# Mutating a nanobody against a single-stranded DNA-binding protein

Target, a single-stranded DNA-binding protein from Eubacteriales: MNCVSLVGRLTKDPELRYIPGSGTPVATFTIAIDRDYSKKDGTKDTDFIFIEVMGKTAEYVSSYITKGRLVSIQGSIRVDNYQDQSGERKNFTKVSAKRVKSLSSIKKSAIEEPEFQPIDDNDVPF

Starting nanobody: QVQLQESGGGLVQAGGSLRLSCAASGRTSDIFYMGWFRQAPGKEREFVTAINWDLGLANYADSVKGRFTISRDNAKNTAYLQMNSLKPEDTAVYYCAGTASSFATKEEEYDYWGQGTQVTVSS

Structure prediction before any mutation:
Amino acid sequence: MNCVSLVGRLTKDPELRYIPGSGTPVATFTIAIDRDYSKKDGTKDTDFIFIEVMGKTAEYVSSYITKGRLVSIQGSIRVDNYQDQSGERKNFTKVSAKRVKSLSSIKKSAIEEPEFQPIDDNDVPF
Amino acid sequence: QVQLQESGGGLVQAGGSLRLSCAASGRTSDIFYMGWFRQAPGKEREFVTAINWDLGLANYADSVKGRFTISRDNAKNTAYLQMNSLKPEDTAVYYCAGTASSFATKEEEYDYWGQGTQVTVSS
Repeated sequence: MNCVSLVGRLTKDPELRYIPGSGTPVATFTIAIDRDYSKKDGTKDTDFIFIEVMGKTAEYVSSYITKGRLVSIQGSIRVDNYQDQSGERKNFTKVSAKRVKSLSSIKKSAIEEPEFQPIDDNDVPF
Repeated sequence: QVQLQESGGGLVQAGGSLRLSCAASGRTSDIFYMGWFRQAPGKEREFVTAINWDLGLANYADSVKGRFTISRDNAKNTAYLQMNSLKPEDTAVYYCAGTASSFATKEEEYDYWGQGTQVTVSS
């Protein structure tokens, strides 16, 4: 089983592109997640996690989610292997997101997500 | 749509260096991964190197490790291939190629292709 759940803030606006031929939308972005532990100088280490999402969710993210937005990610870990210039084997870890949800202050009576991308019941308004 | 324009090929002596360029124009947002393949006479086209446009992570074939370096200039939508310590077996037509699929090493995974530039390494 390959499953991951993350909560973090976007470091930049998502980038949207389309796979040639199929036209499948692909959005990419990085989230920043502070670790729970503070160092002696009061700072926290931050993890930066690369997220890739495809399809209608990619278009949603690129249209409505911007730098600094707090989001929840549900997906799986993908590991790509490659070889660097010296011939050393390396890998790159990313999260292939199935679901991306804004955790902003969205109230049910005030603001709703677009109809064609309905957010399931776990998208709780304040 | 996307056009890839190669330059920098030519004739060089063994042990010498060349620098190839590949400029992308048009809807360059469709390219996430860009690099080079090469085809020697009588052989199939083979992967040489490619670089992820956003992350700058580069992948190299075993045959060029330690000798070739790929880099990018995002402002000019251009990738560069610095080829050092060239050998006669590096003689080939070098093709610039681009794709939306990062870490691709198979030619069928690449959607955009340049016209090719000849590199000839004399002994």

The site lies mostly on target strands. In the starting model, the binder's CDR1 meets target Arg17, CDR2 covers the aromatic residues Phe50, Tyr82 and Phe92, and CDR3 reaches Ile19, Pro20, Asp80, Tyr82 and Phe92. The framework after CDR2 hydrogen-bonds to target Gln83 and Gln85.

All structures and binding outcomes here are predictions, untested by experiment. Numbering is sequential along each chain and follows no antibody scheme. Every mutation is in the binder, and the starting design is the first running best.

## 1. Ser29→Met/Ala58→Val/Asp111→Tyr

Ser29 grazes target Arg17, Ala58 lies at the edge of target residues 82–84, and Asp111 rests on target Pro20. Predicted affinity decreases sharply, and the mutant is dropped. It has no reliable binding mode, so the loss cannot be traced to one mutation.

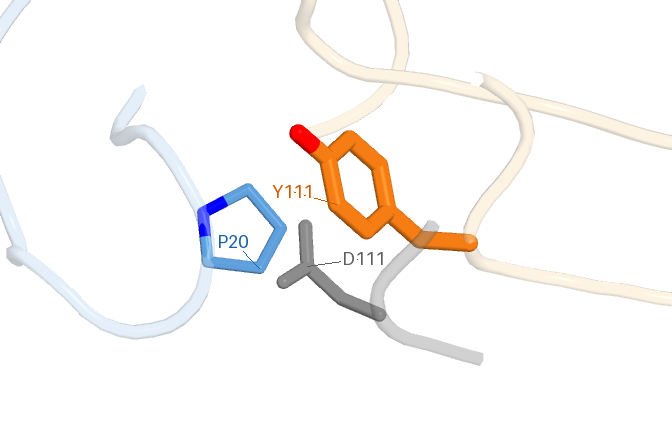
Asp111→Tyr beside target Pro20, with the old side chain gray, the new one orange and the target blue. Throughout, dashed lines are the polar contacts of just the one model drawn; only those that persist from model to model count as bonds in the text.

## 2. Ala100→Val/Asp111→Tyr

In CDR3, Ala100 contacts target Ile19, and Asp111 contacts target Pro20. The mutant is a better predicted binder and becomes the running best.

Tyr111 spans target Ile19 and Pro20, while Val100 meets target Arg17. Binder Phe32 gains target Phe50, Asp54 is no longer close to the like-charged target Glu15, and Lys65 loses target Ser86. An aromatic ring plausibly suits the nonpolar Ile19–Pro20 patch better than a carboxylate, although the two mutations are not separated here. The first mutant's loss therefore probably involves Met29 or Val58.

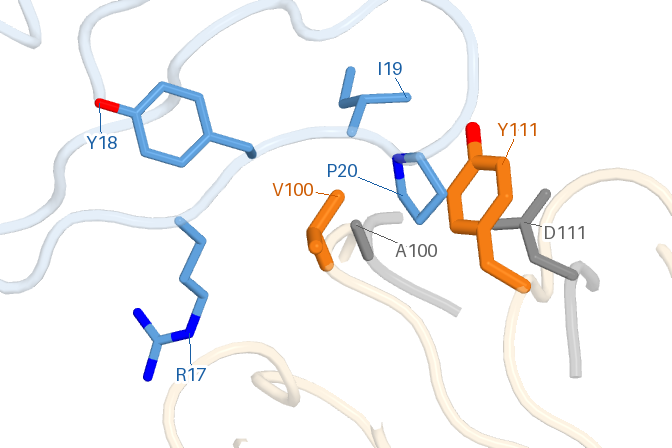
Ala100→Val/Asp111→Tyr with target Arg17, Tyr18, Ile19 and Pro20.

## 3. Leu57→Ile

Leu57 in CDR2 lies against target Tyr82 and Phe92. The mutant scores below the running best and is not kept.

Ile57 retains both partners. Binder Thr69 and Ser102 gain hydrogen bonds to target Gln85 and Glu52, respectively, and Ser102 reaches target Phe50, but binder Phe103 loses target Phe92. That lost aromatic contact may outweigh the gains.

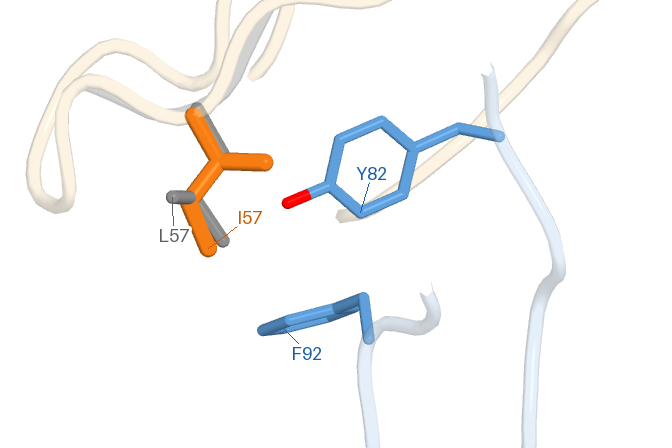
Leu57→Ile with target Tyr82 and Phe92.

## 4. Tyr111→Leu

Tyr111 covers target Ile19 and Pro20. The mutation is computed to be strongly unfavorable, and tyrosine stays. No dependable complex emerges, which suggests that hydrophobicity alone is insufficient and that the broad, flat ring matters.

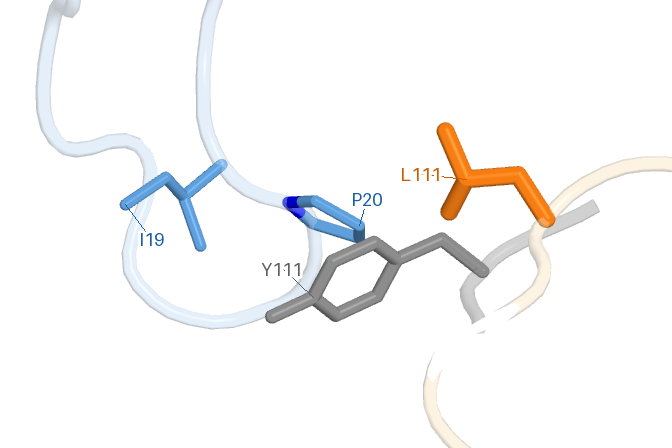
Tyr111→Leu with target Ile19 and Pro20.

## 5. Phe103→Asn/Tyr112→Val

Phe103 sits against target Asp80, Tyr82 and Phe92, and Tyr112 against target Pro20. The mutant is a much poorer predicted binder and is discarded. Its placement on the target is uncertain. Removing rings from two separate patches probably costs nonpolar contact, but the share of each is unknown.

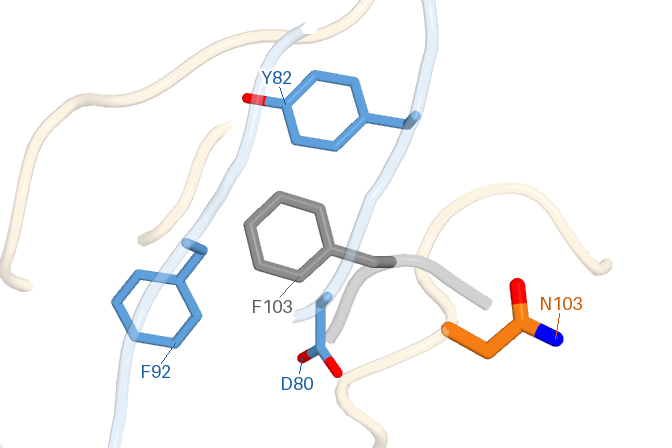
Phe103→Asn with target Asp80, Tyr82 and Phe92.

## 6. Asp54→Pro

In the running best, Asp54 of CDR2 forms a salt bridge with target Arg17. Predicted affinity decreases, so aspartate is retained. Pro54 makes no persistent target contact, and a new hydrogen bond from binder Thr69 to target Gln85 apparently does not make up for the lost charge pair in this background.

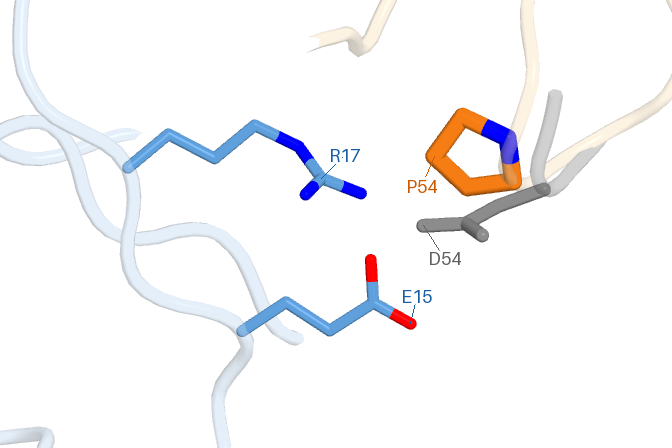
Asp54→Pro with target Glu15 and Arg17.

## 7. Leu57→Met

Leu57 still contacts target Tyr82 and Phe92. The substitution is computed to be unfavorable and is not adopted.

Met57 reaches the same two rings. Binder Ser102 gains a hydrogen bond to target Lys94, while the backbone of binder Phe68 loses its bond to target Gln85. The flexible side chain may shift the binder enough to disturb this framework contact.

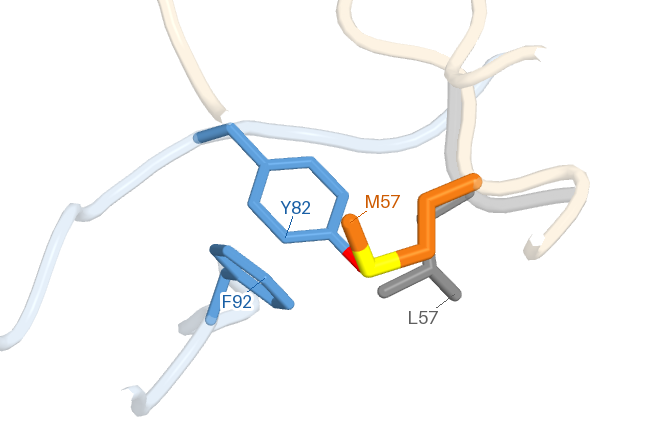
Leu57→Met with target Tyr82 and Phe92.

## 8. Asn52→Ile/Asp54→Pro/Leu57→Ile

Within CDR2, Asn52 has no lasting target contact, Asp54 pairs with target Arg17, and Leu57 meets target Tyr82 and Phe92. The mutant scores above the running best, and all three mutations are carried forward.

Ile52 makes no consistent contact, Pro54 only brushes target Arg17, and Ile57 keeps both aromatic partners. These contacts do not explain the gain. Pro54 and Ile57 are each unfavorable alone, so the combination may shape the loop in a way that neither does singly. Ile52 is not tested by itself.

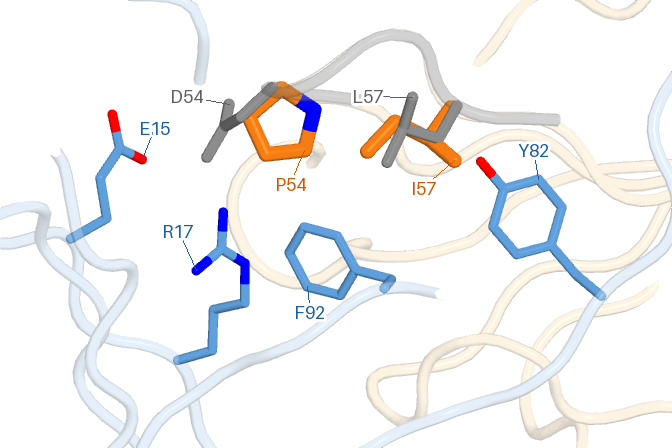
Leu57→Ile and Asp54→Pro with target Glu15, Arg17, Tyr82 and Phe92.

## 9. Glu109→Lys/Tyr111→Asp

Glu109 does not engage the target steadily, and Tyr111 rests on target Pro20 in this model. Predicted affinity decreases greatly, leaving the running best unchanged.

Lys109 likewise has no stable partner, and Asp111 still touches target Pro20. A small charged group probably covers the proline less well than a ring, although the charge reversal at 109 may also contribute.

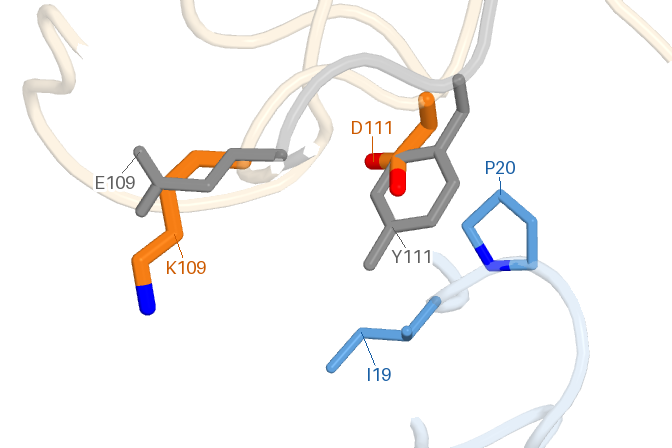
Tyr111→Asp and Glu109→Lys with target Ile19 and Pro20.

## 10. Asn59→Phe/Phe103→Leu

Asn59 lies against target Tyr82 and hydrogen-bonds to the backbone of target Gln83. Phe103 contacts target Asp80, Tyr82 and Phe92. The pair scores far below the running best and is rejected.

The modelled complex is unreliable. Phenylalanine cannot make the side-chain hydrogen bond of Asn59, and leucine offers the target's rings less surface, so either could be responsible.

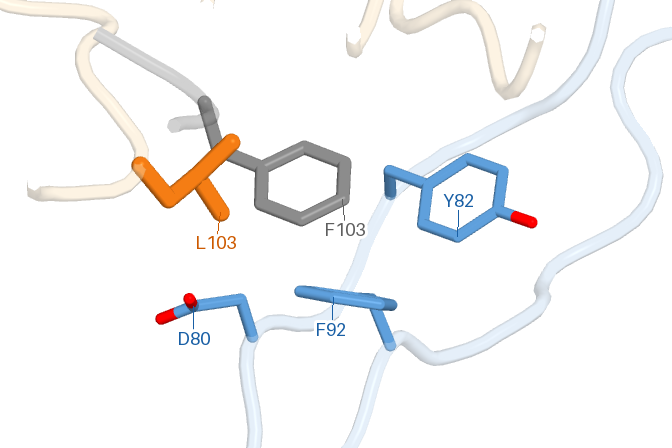
Phe103→Leu with target Asp80, Tyr82 and Phe92.

## 11. Phe103→Tyr/Tyr111→Arg/Tyr112→Gln

Phe103 adjoins target Asp80, Tyr82 and Phe92, while both tyrosines contact target Pro20. This mutant is a far poorer predicted binder and is set aside. It finds no well-defined position on the target. Replacing both rings at target Pro20 with polar chains is a plausible cause, and the added hydroxyl at 103 cannot be judged separately.

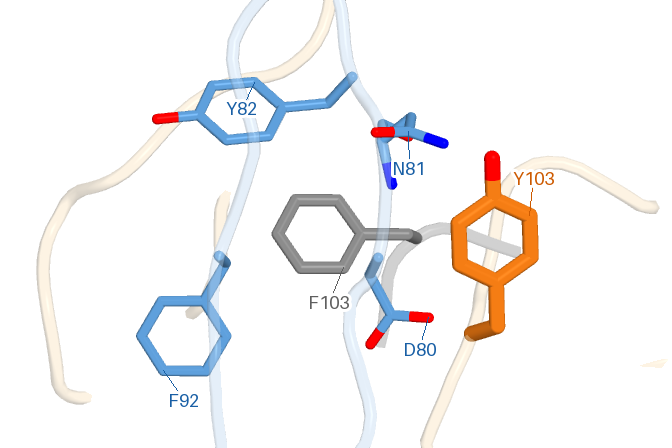
Phe103→Tyr, laid onto the earlier design's pose, with target Asp80, Asn81, Tyr82 and Phe92.

## 12. Trp53→Leu

Trp53 in CDR2 has no persistent contact with the target. Predicted affinity increases, and the mutant becomes the running best. Leu53 has no steady partner either, so direct contacts offer no explanation. The smaller side chain may help neighboring CDR2 residues settle against the target.

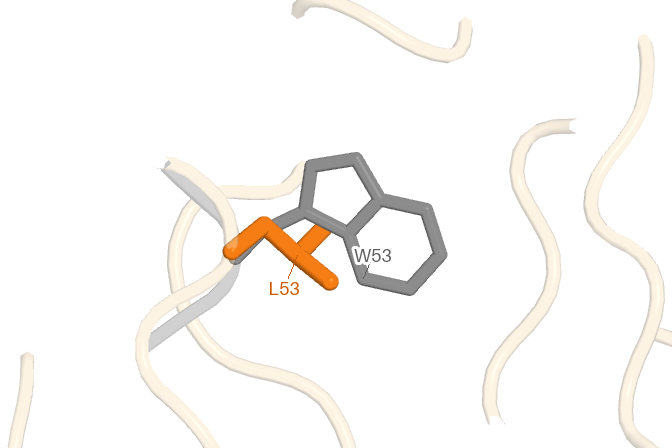
Trp53→Leu, with no target residue close enough to be drawn.

## 13. Ser101→Leu/Tyr111→Asp

Ser101 makes no lasting target contact, while Tyr111 spans target Ile19 and Pro20. The combination is computed to be highly unfavorable and is not kept.

Asp111 holds only target Pro20, and Leu101 takes up Ile19. Binder Ile52 gains target Phe92, but Phe103 loses both that residue and target Asp80. CDR3 appears to sit less well across the two patches.

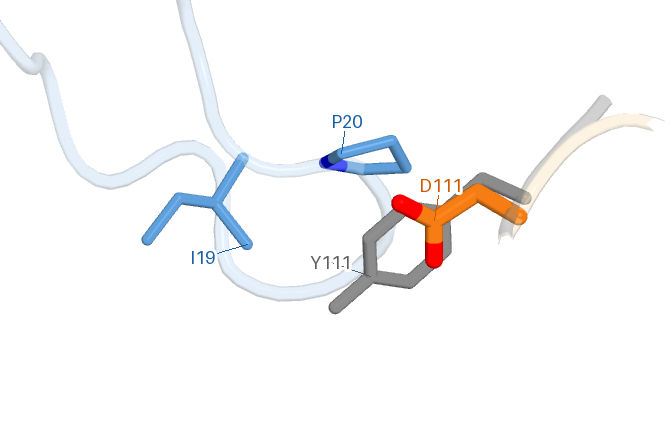
Tyr111→Asp with target Ile19 and Pro20.

## 14. Tyr111→Asp

Here the tyrosine covering target Ile19 and Pro20 is changed alone. The mutant scores far below the running best, so Tyr111 remains.

No credible binding mode is found. This mutation by itself causes a large predicted loss, and so may account for much of the decline in mutants 9 and 13. Together with the leucine result, it points to a preference for an aromatic ring.

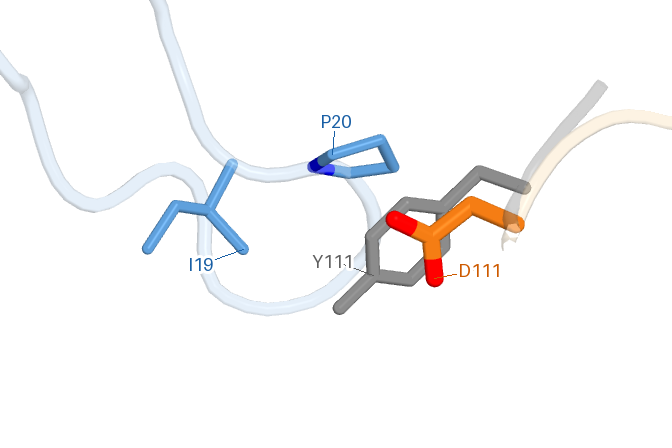
The single mutation Tyr111→Asp with target Ile19 and Pro20.

## 15. Lys106→Pro

Lys106 lies in CDR3 and has no steady target partner. Predicted affinity decreases steeply, and lysine is retained. The mutant cannot be placed with confidence, and no direct contact explains why. Proline restricts the backbone and removes an amide hydrogen, which may distort the loop that presents binder Phe103 and Tyr111.

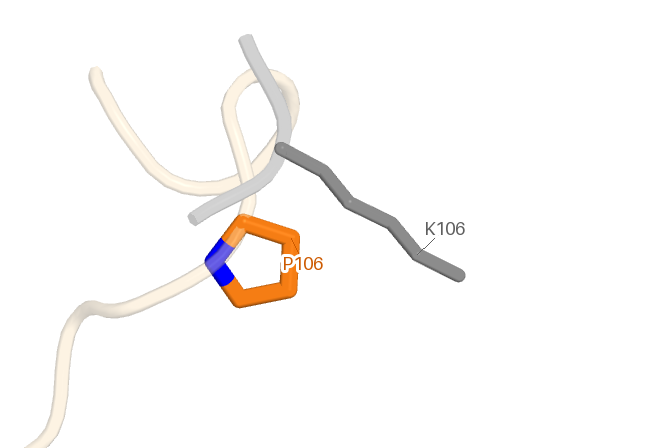
Lys106→Pro, laid onto the earlier design's pose, with no target residue close enough to be drawn.

## 16. Ser101→Leu/Glu109→Lys/Tyr111→Asp

Neither Ser101 nor Glu109 contacts the target consistently, whereas Tyr111 covers target Ile19 and Pro20. The mutant is a much poorer predicted binder and is dropped.

Leu101 again reaches target Ile19, Asp111 keeps only Pro20, and Lys109 finds no stable partner. Binder Ile52 and Val100 gain target Phe92 and Arg17, respectively, while Phe103 loses target Phe92. The added contacts apparently cannot replace the tyrosine.

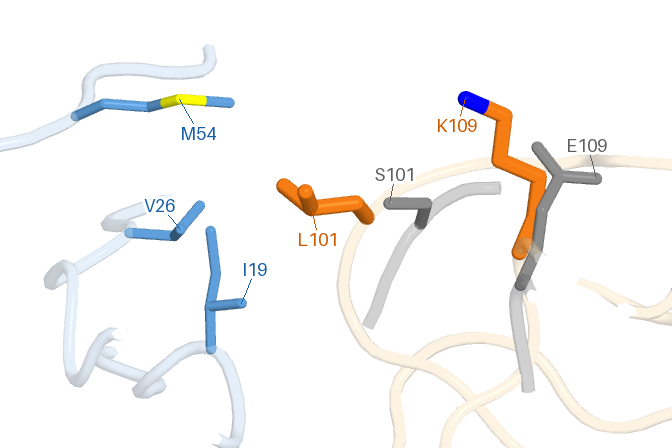
Ser101→Leu and Glu109→Lys with target Ile19, Val26 and Met54.

## Best design

Mutant 12 is the overall best, with a confidently modelled interface and much higher predicted affinity than the start. It carries Asn52→Ile/Trp53→Leu/Asp54→Pro/Leu57→Ile/Ala100→Val/Asp111→Tyr.

Final sequence: QVQLQESGGGLVQAGGSLRLSCAASGRTSDIFYMGWFRQAPGKEREFVTAIILPLGIANYADSVKGRFTISRDNAKNTAYLQMNSLKPEDTAVYYCAGTVSSFATKEEEYYYWGQGTQVTVSS

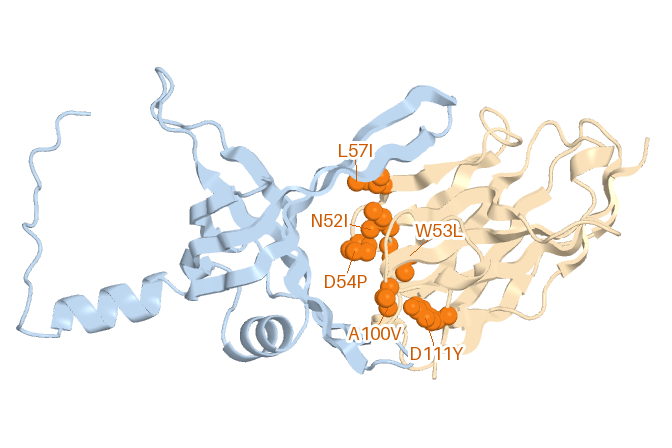
The final complex, with the target pale blue, the binder pale orange and the side chains that differ from the start as orange spheres.

## What the predictions favor

The predictions favor nonpolar cover for two target patches. At target Ile19 and Pro20, the clearest preference is for tyrosine at binder position 111, flanked by Val100 and Tyr112. Target Phe50, Tyr82 and Phe92 are covered collectively by binder Phe32, Leu55, Ile57 and Phe103. Every replacement of Phe103 accompanies a large predicted loss, though none is tested alone.

Target Gln83 and Gln85 take hydrogen bonds from the side chains of binder Asn59, Asp62 and Thr69 and the backbones of Tyr60, Gly66 and Phe68, an arrangement that appears worth preserving. In CDR2, the predictions favor Leu53 and the combination of Ile52, Pro54 and Ile57, even without the salt bridge to target Arg17.

They disfavor aspartate or leucine at binder position 111, proline at 106, methionine at 57, and Pro54 or Ile57 introduced alone.